The target is a DUF6970 domain-containing protein from Polaribacter.

Target sequence, possibly a single domain: MKLKTIFLLLIFVVFSCNDKNEVSLVCGVENPIEELAFLNEIKNNIDRIDCAGKSAIIQYIYKSEIVFEVNICDQIADGQTSVYNCSGEVVCTFGGIAGVNTCPDFDKLRTDKIILYGN

Starting nanobody, numbered sequentially along the chain: EVQLVESGGGLVQPGGSLTLSCAASGFTFSSVNMAWYRQAPGKKRELVAAIRTDGTASYMDSVKGRFTISRDNAKNSVYLQMNSLRAEDTAVYYCARYRPGSFVPASWGQGTLVTVSS

Predicted complex (target, then binder):
């Protein structure tokens, strides 16, 4: 009787420790495109514009930090790219007519690409 | 608190001219890039012209030489001078504010209708 009860408790403990899905948080949330206000605002504004497959919000790891690359339509002569941290601050700027690049190592050092949104 | 108010739209014949204005408030106007977008019925908004904080302008190809974007930081205003208007320029025109230091759209006005028709 006690051995069966212990075995059932071990099964419940194993099922109760199925929080492995919660370990995959990004910036403290499960779905950053919906739950980070600045990303949701960016997505909604991108949805309004004519970018037919040329806009995206892409998650990376860069210098041990989660970052979000935002690509807007390159149909205009100024197709600058911005990279944001979890707080919605710009940490990299590159591309566009001026050729500014504040993160020359971004292409080399970015890893763990996840496309969060594209239209 | 952020407000963008467009004006100057109307009905005009082909070959005519209009000036659109956008009055901005609720943010540091001189520190952000601005734009005009337009939306024809059943379509998404397309970028017409953008203007940087330093006054440098860029245009979609179909409006180059006909349209001029400008800004007046003292009046917190953006303008679109539209000349040699065509039927395909018919749309609702929106003033847009970009996120600081970027060309990622953040805020929109309610739009002003431009109709080019005989």
């Amino acid at each position: 009787m006690k051995l069966k009860t212990i075995f059932l408790l071990l099964i419940f403990v194993v099922f109760s420790c199925n929080d492995k899905n919660e370990v995959s948080l990004v910036c403290g949330v499960e779905n950053p495109i919906e739950e980070l206000a600045f990303l949701n605002e960016i997505k909604n504004n991108i949805d309004r514009i004519d970018c037919a497959g040329k806009s995206a919000i892409i998650q990376y790891i860069y210098k041990s930090e989660i970052v979000f690359e935002v690509n807007i339509c390159d149909q205009i002569a100024d197709g600058q790219t911005s990279v944001y941290n979890c707080s919605g601050e710009v940490v990299c700027t590159f591309g566009g007519i001026a050729g500014v690049n504040t993160c020359p190592d971004f292409d080399k050092l970015r890893t763990d690409k996840i496309i969060l949104y594209g239209n | 608190e952020v407000q963008l108010v467009e004006s100057g739209g109307g009905l005009v014949q082909p070959g005519g001219s209009l000036t659109l204005s956008c009055a901005a408030s609720g943010f540091t106007f001189s520190s952000v890039n601005m734009a005009w977008y337009r939306q024809a019925p059943g379509k998404k908004r397309e970028l017409v012209a953008a203007i940087r904080t330093d006054g440098t302008a860029s245009y979609m190809d179909s409006v180059k030489g006909r349209f001029t974007i400008s800004r007046d930081n003292a009046k917190n205003s953006v303008y679109l001078q539209m000349n040699s208007l065509r039927a395909e320029d018919t749309a609702v025109y929106y003033c847009a504010r970009y996120r600081p230091g970027s060309f990622v759209p953040a805020s929109w006005g309610q739009g002003t209708l431009v109709t080019v028709s005989s």

All structures and binding effects described here come from computation rather than experiment.

## Trial 1: Arg99→Val

Problem: Arg99, in the binder's CDR3 loop, lies against target Ile42 and Tyr84 and hydrogen-bonds to the backbone of Gly88. What does Arg99→Val do?

Solution: It is predicted to impair binding severely, and the starting design remains the parent sequence, on which the next mutation is made. No reliable bound structure emerges, but valine may be too short to reach arginine's partners.

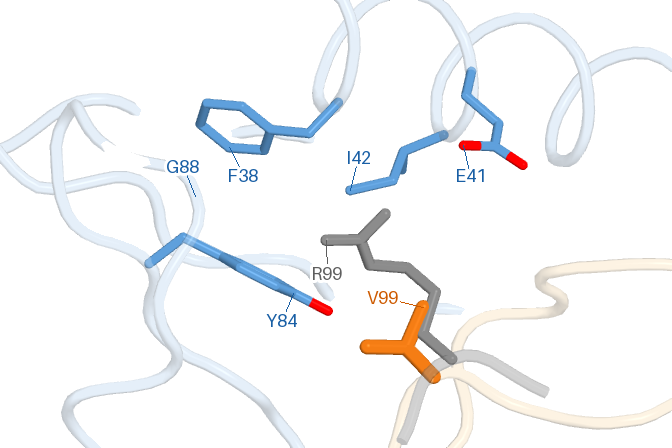
Arg99→Val, with the old side chain in gray, the new one in orange, and target residues including Ile42, Tyr84 and Gly88 in blue. Dashes in these pictures mark polar contacts in a single prediction; only those that persist from model to model count as bonds in the text.

## Trial 2: Pro105→His

Problem: The backbone of CDR3's Pro105 forms a hydrogen bond with target Asn45. How does Pro105→His fare?

Solution: It scores far below the parent sequence and is dropped. The binder cannot be placed with confidence, so a poor fit of histidine's polar ring is only a guess.

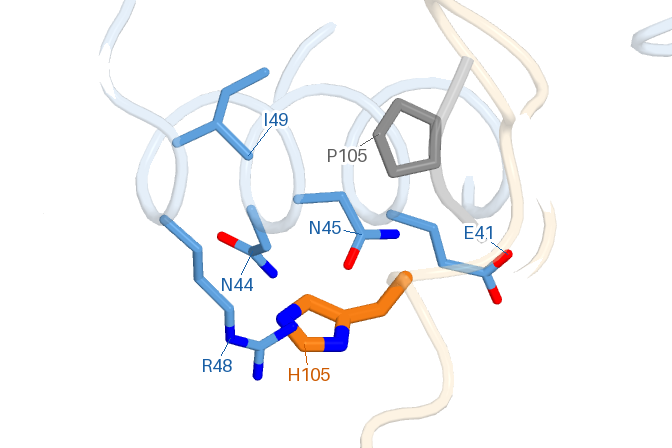
Pro105→His, overlaid on the parent's pose, near target Asn45, Arg48 and Ile49.

## Trial 3: Ser58→Tyr

Problem: Ser58, in the binder's CDR2 loop, only grazes target Ile76 and Ala77. What follows from Ser58→Tyr?

Solution: The mutation is predicted to improve binding and joins the parent sequence. Tyrosine rests against target Ile76 and Asp78 and hydrogen-bonds to the latter, probably spanning a gap that serine cannot. Elsewhere, binder Phe103 moves from target Asp78 to Ile76, while binder Met60 and Pro105 reach target Gln75 and Ile72, respectively.

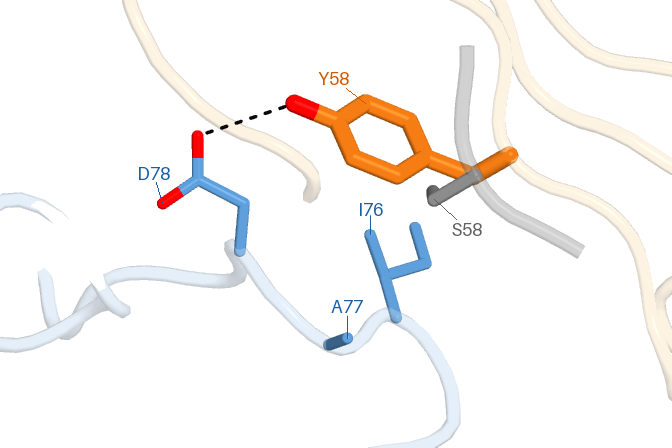
Ser58→Tyr beside target Ile76, Ala77 and Asp78.

## Trial 4: Two CDR2 positions

Problem: Binder Arg52 forms a salt bridge with target Asp78, and binder Tyr58 contacts target Ile76 and Asp78. What is the effect of Arg52→Phe/Tyr58→Ala?

Solution: The predicted loss is large, and neither mutation is kept. Phenylalanine meets target Ile76, but alanine hardly reaches it, and neither engages Asp78. Giving up those polar bonds along with the tyrosine ring is a plausible cause, though the two mutations cannot be judged separately.

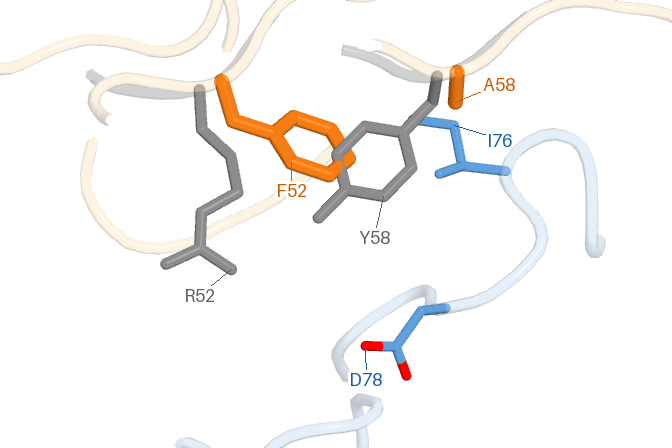
Arg52→Phe/Tyr58→Ala with target Ile76 and Asp78.

## Trial 5: Positions 58 and 99

Problem: Binder Tyr58 still contacts target Ile76 and Asp78. Binder Arg99 now touches target Phe38, Ile42, Tyr84 and Gly88 and forms a salt bridge with Glu41. How does Tyr58→Asp/Arg99→Lys compare?

Solution: It is predicted to diminish binding, so the parent sequence stands. Lysine retains only target Glu41 and Ile42. Aspartate stays against target Ile76 but loses Asp78, whose negative charge may repel it. Either change could account for the result.

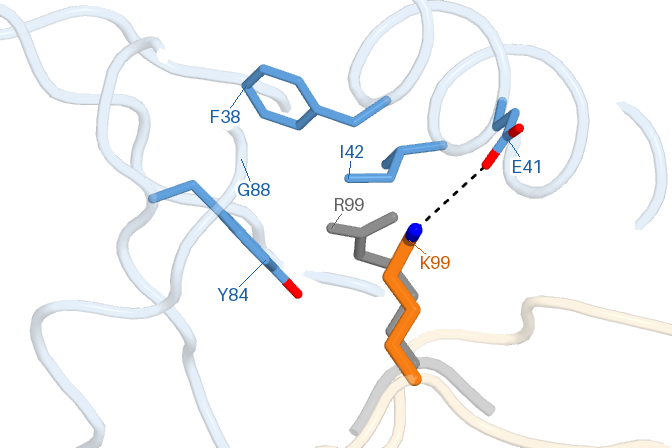
Arg99→Lys among target Phe38, Glu41, Ile42, Tyr84 and Gly88.

## Trial 6: Positions 99, 101 and 102

Problem: In CDR3, Arg99 spans target Phe38, Glu41, Ile42, Tyr84 and Gly88. Its neighbors Gly101 and Ser102 merely brush target Ser82, the serine also skimming Tyr84. What happens with Arg99→Phe/Gly101→Asn/Ser102→Thr?

Solution: The trio scores above the parent sequence, and all three mutations are carried forward. Phenylalanine gives up arginine's polar bonds but covers target Phe38, Ile42 and Tyr84. Threonine settles against target Val90, while asparagine only grazes Gln80 and Thr93. Better nonpolar packing may outweigh the lost interactions, including those between binder Tyr58 and target Asp78, but no single mutation can take the credit.

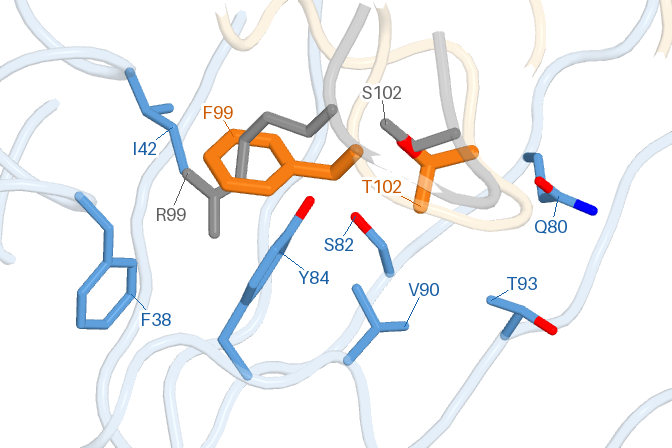
Arg99→Phe/Ser102→Thr with target Phe38, Ile42, Tyr84 and Val90.

## Trial 7: Positions 50, 99 and 102

Problem: CDR2's Ala50 touches target Ile76. In CDR3, Phe99 covers target Phe38, Ile42 and Tyr84, and Thr102 meets target Val90. What comes of Ala50→Met/Phe99→Tyr/Thr102→Val?

Solution: A large predicted loss rules the set out. Methionine finds no lasting contact, tyrosine keeps only target Ile42, and valine leaves Val90. Binder Tyr58 and Asn101 gain hydrogen bonds, which apparently cannot make up for the lost packing.

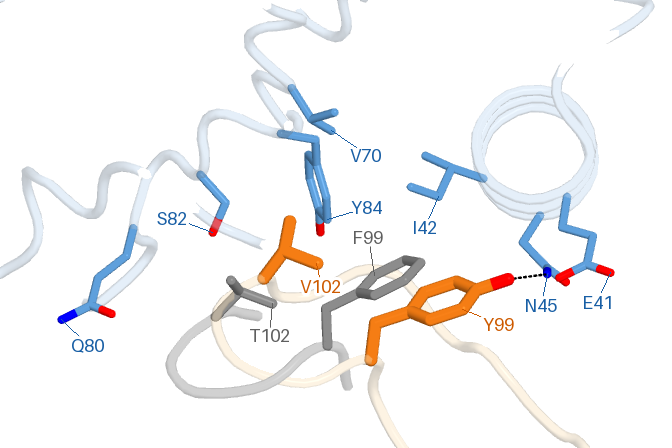
Phe99→Tyr/Thr102→Val near target Ile42, Val70, Ser82 and Tyr84.

## Trial 8: Thr102→Val

Problem: Binder Thr102 sits against target Val90. What does Thr102→Val, which exchanges a hydroxyl for a methyl group, do alone?

Solution: It is predicted to impair binding sharply, and threonine stays. Valine touches target Ser82 and Val90, and binder Phe103 gains target Ile97, so the contacts do not explain the result. Since the two side chains are so similar in shape, the hydroxyl probably matters.

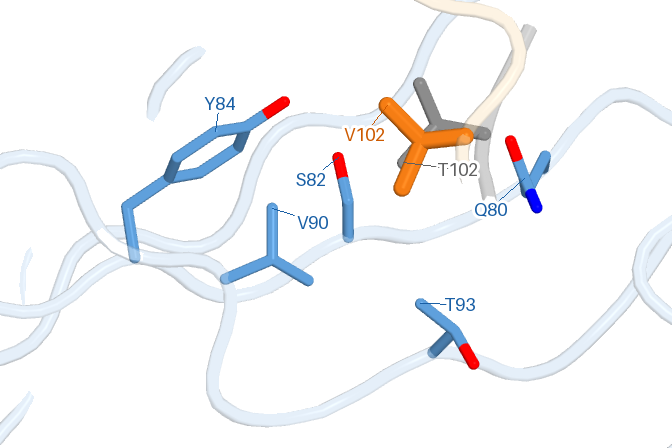
Thr102→Val beside target Ser82, Tyr84 and Val90.

## Trial 9: Positions 52, 100 and 104

Problem: Binder Arg52 now only skims target Ala98, and CDR3's Pro100 grazes target Val90. Further along that loop, Val104 nestles among target Ile42, Val70 and Ile72. How does Arg52→Thr/Pro100→Asp/Val104→Tyr fare?

Solution: It scores far below the parent sequence and is discarded. There is no trustworthy complex to inspect. Tyrosine may be too bulky for valine's site, though the other mutations could also be responsible.

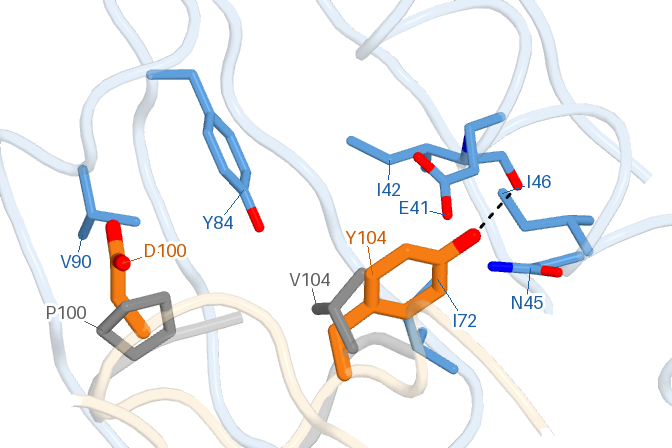
Pro100→Asp/Val104→Tyr with target Ile42, Ile72, Tyr84 and Val90.

## Trial 10: Positions 101, 104 and 105

Problem: Binder Asn101 lightly touches target Gln80 and Thr93, and binder Val104 contacts target Ile42, Val70 and Ile72. The adjacent Pro105 bonds to target Asn45 and leans on Ile49. What about Asn101→Gly/Val104→Ile/Pro105→Arg?

Solution: These mutations are predicted to diminish binding greatly, and none is kept. The binder's placement is uncertain, which leaves the cause open. One possibility is that the new arginine is repelled by target Arg48.

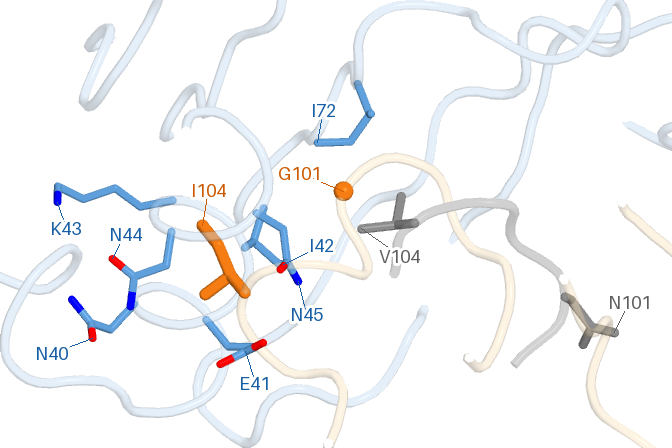
Asn101→Gly/Val104→Ile, superimposed on the parent's pose, near target Ile42, Asn45 and Ile72.

## Trial 11: Positions 99, 103 and 106

Problem: Within CDR3, Phe99 covers target Phe38, Ile42 and Tyr84, Phe103 rests on target Ile76, and Ala106 brushes target Glu41 and Asn45. What does Phe99→Val/Phe103→Tyr/Ala106→Pro do?

Solution: The parent sequence stays, as the predicted loss is steep. No dependable bound arrangement appears. Valine at binder position 99 also fares badly alone in trial 1, making it a reasonable suspect.

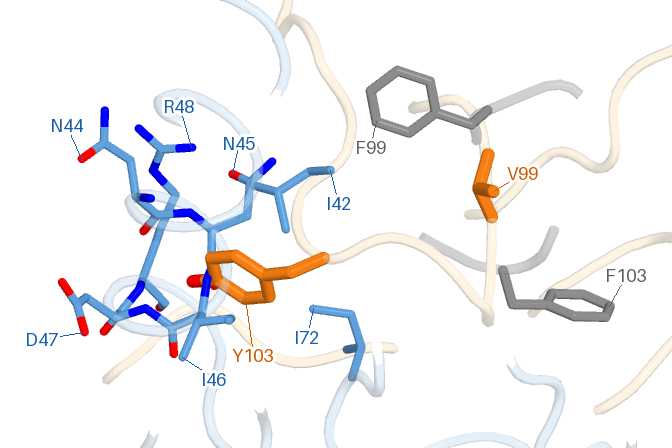
Phe99→Val/Phe103→Tyr, overlaid on the parent's pose, with target Ile42, Asn45, Arg48 and Ile72.

## Trial 12: Positions 99, 100 and 106

Problem: Binder Phe99 occupies the target's Phe38, Ile42 and Tyr84 patch. Binder Pro100 scarcely reaches target Val90, and binder Ala106 just skims target Glu41 and Asn45. How does Phe99→Val/Pro100→Lys/Ala106→Asn compare?

Solution: It scores far below the parent sequence and is set aside. Again the complex is too uncertain to interpret, although the recurring valine suggests that a short, branched side chain suits position 99 poorly.

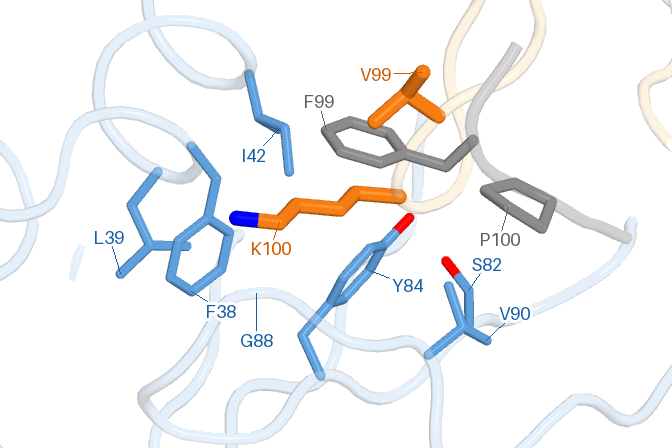
Phe99→Val/Pro100→Lys, placed on the parent's pose, near target Phe38, Ile42, Tyr84 and Val90.

## Trial 13: Positions 52 and 105

Problem: Binder Arg52 makes glancing contact with target Ala98, while binder Pro105 engages target Asn45 and Ile49. What results from Arg52→Lys/Pro105→Ile?

Solution: The pair is predicted to impair binding heavily and is not adopted. Without a credible bound structure, this trial cannot show whether one mutation or the combination is responsible.

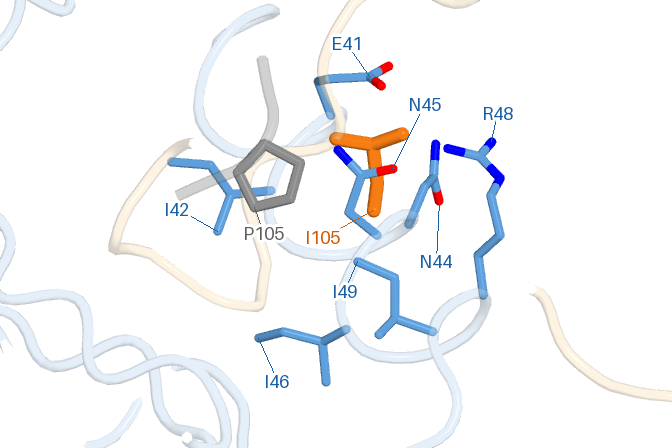
Pro105→Ile, superimposed on the parent's pose, beside target Asn45, Arg48 and Ile49.

## Trial 14: Leucines in CDR3

Problem: Binder Phe99 and Val104 together cover target Phe38, Ile42, Val70, Ile72 and Tyr84, while binder Pro100 grazes target Val90. What is the effect of Phe99→Leu/Pro100→Leu/Val104→Leu?

Solution: A large predicted loss leaves the parent sequence in place. Binder Leu99 hardly reaches target Tyr84, Leu100 has no stable partner, and Leu104 keeps only target Ile42. Binder Thr102 also loses target Val90. This surface seems to need matching shapes as well as hydrophobic side chains.

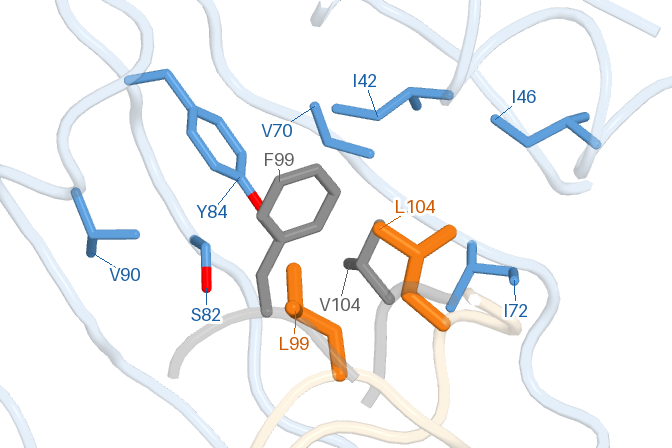
Phe99→Leu/Val104→Leu among target Ile42, Val70, Ile72 and Tyr84.

## Trial 15: Positions 58 and 102

Problem: Binder Tyr58 lies against target Ile76, and binder Thr102 against target Val90. What happens with Tyr58→Phe/Thr102→His?

Solution: The variant scores far below the parent sequence and is dropped. Phenylalanine keeps target Ile76, while histidine presses against Tyr84 and hydrogen-bonds to it. Meanwhile, binder Phe99 loses target Phe38 and Tyr84, and binder Val104 loses target Val70. Histidine may be crowding its neighbors off the surface, though it is not tested alone.

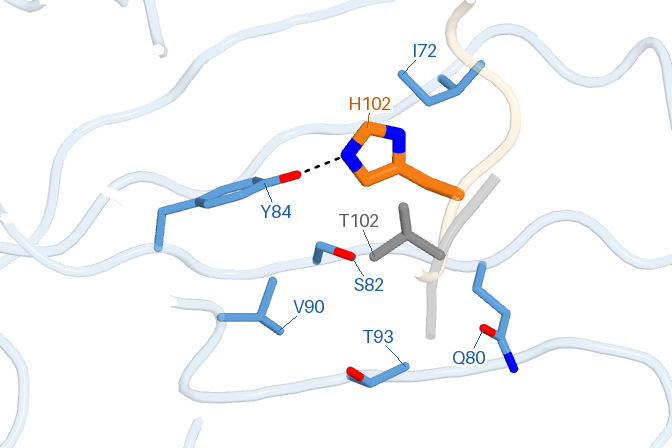
Thr102→His near target Ser82, Tyr84 and Val90.

## Trial 16: Ala106→Arg

Problem: CDR3's Ala106 sits just within reach of target Glu41 and Asn45. What does Ala106→Arg do?

Solution: Predicted binding is essentially unchanged, and the parent sequence keeps alanine. Arginine forms a salt bridge with target Glu41, and its backbone hydrogen-bonds to Asn45. The cost of ordering a long side chain and stripping water from the charges may cancel the benefit.

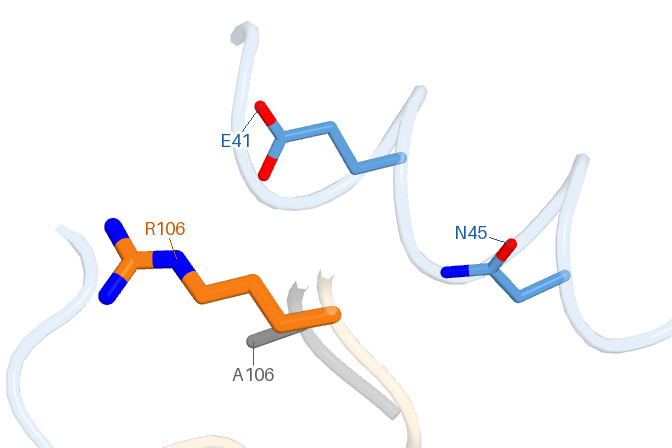
Ala106→Arg with target Glu41 and Asn45.

## Trial 17: Positions 99 and 102

Problem: Binder Phe99 contacts target Phe38, Ile42 and Tyr84, and binder Thr102 contacts target Val90. How does Phe99→Met/Thr102→Ser fare?

Solution: It is predicted to diminish binding substantially, so neither mutation stays. Methionine retains only target Tyr84, and serine leaves Val90 for faint contact with Ser82 and Tyr84. The missing aromatic ring and threonine methyl group could both contribute.

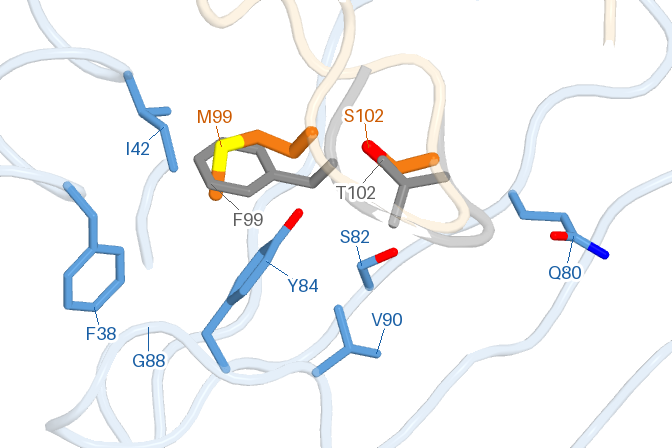
Phe99→Met/Thr102→Ser beside target Phe38, Ile42, Tyr84 and Val90.

## Trial 18: Positions 98 and 105

Problem: CDR3's Tyr98 only brushes target Ile76. Binder Pro105 leans on target Ile49 and makes a backbone hydrogen bond to Asn45. What follows from Tyr98→Leu/Pro105→Ile?

Solution: The pair is predicted to boost binding, and both mutations are kept. Leucine has no persistent target contact. Isoleucine loses the hydrogen bond but fits against target Asn45 and Ile49, and the backbone of binder Asn101 gains a bond to target Gln80. Better packing or a resettled loop may be the reason. The same isoleucine accompanies a large predicted loss in trial 13, so the partner mutation appears to matter.

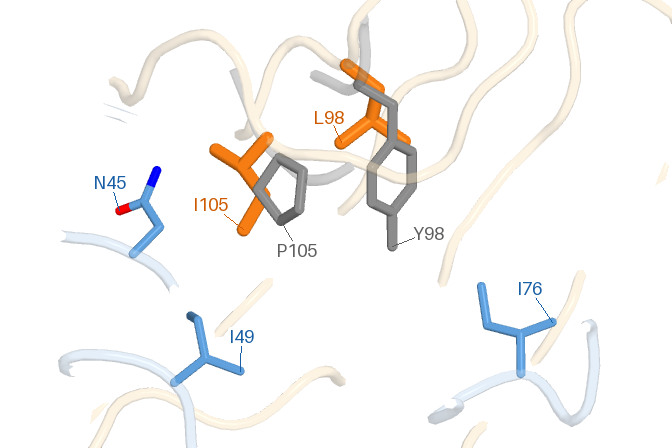
Tyr98→Leu/Pro105→Ile with target Asn45, Ile49 and Ile76.

## The resulting design

The best design overall: EVQLVESGGGLVQPGGSLTLSCAASGFTFSSVNMAWYRQAPGKKRELVAAIRTDGTAYYMDSVKGRFTISRDNAKNSVYLQMNSLRAEDTAVYYCARLFPNTFVIASWGQGTLVTVSS

It carries Ser58→Tyr/Tyr98→Leu/Arg99→Phe/Gly101→Asn/Ser102→Thr/Pro105→Ile. It scores far above the starting nanobody in predicted binding, and its interface is modelled with confidence.

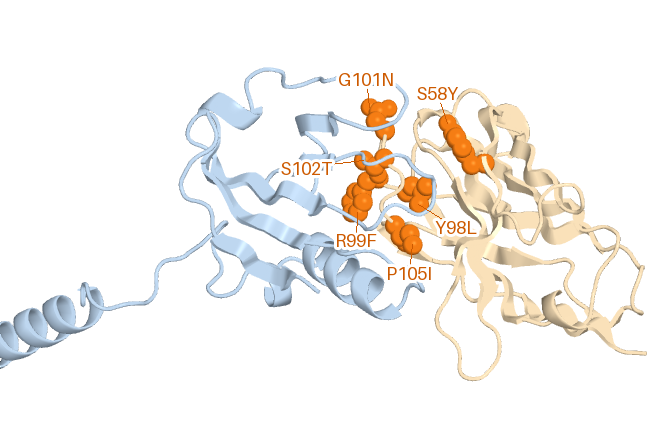
The whole final complex, with the target in pale blue, the binder in pale orange, and side chains that differ from the start as orange spheres.

## What this target wants from a binder

The predictions favor a CDR3 closely fitted to the target's nonpolar surface. Binder Phe99 lays an aromatic ring across target Phe38, Ile42 and Tyr84, while the compact Val104 sits among target Ile42, Val70 and Ile72. Binder position 102, beside target Val90, favors threonine, for which even valine is a poor substitute. Isoleucine at binder position 105 suits target Asn45 and Ile49, at least alongside binder Leu98.

Outside CDR3, the predictions prefer tyrosine to serine at binder position 58, where it joins binder Leu47 and Phe103 around target Ile76. The binder's framework residues Tyr37, Lys44, Arg45 and Trp108 hold the target stretch from Asn45 to Asp50 through packing and hydrogen bonds, although no trial tests them.

The predictions argue most directly against valine at binder positions 99 and 102 and histidine at 105. Larger residues at 104 and other replacements for Phe99 also fare poorly, though they are tried only in combinations. An added salt bridge or hydrogen bond does not guarantee a predicted gain, especially when hydrophobic packing is lost in exchange.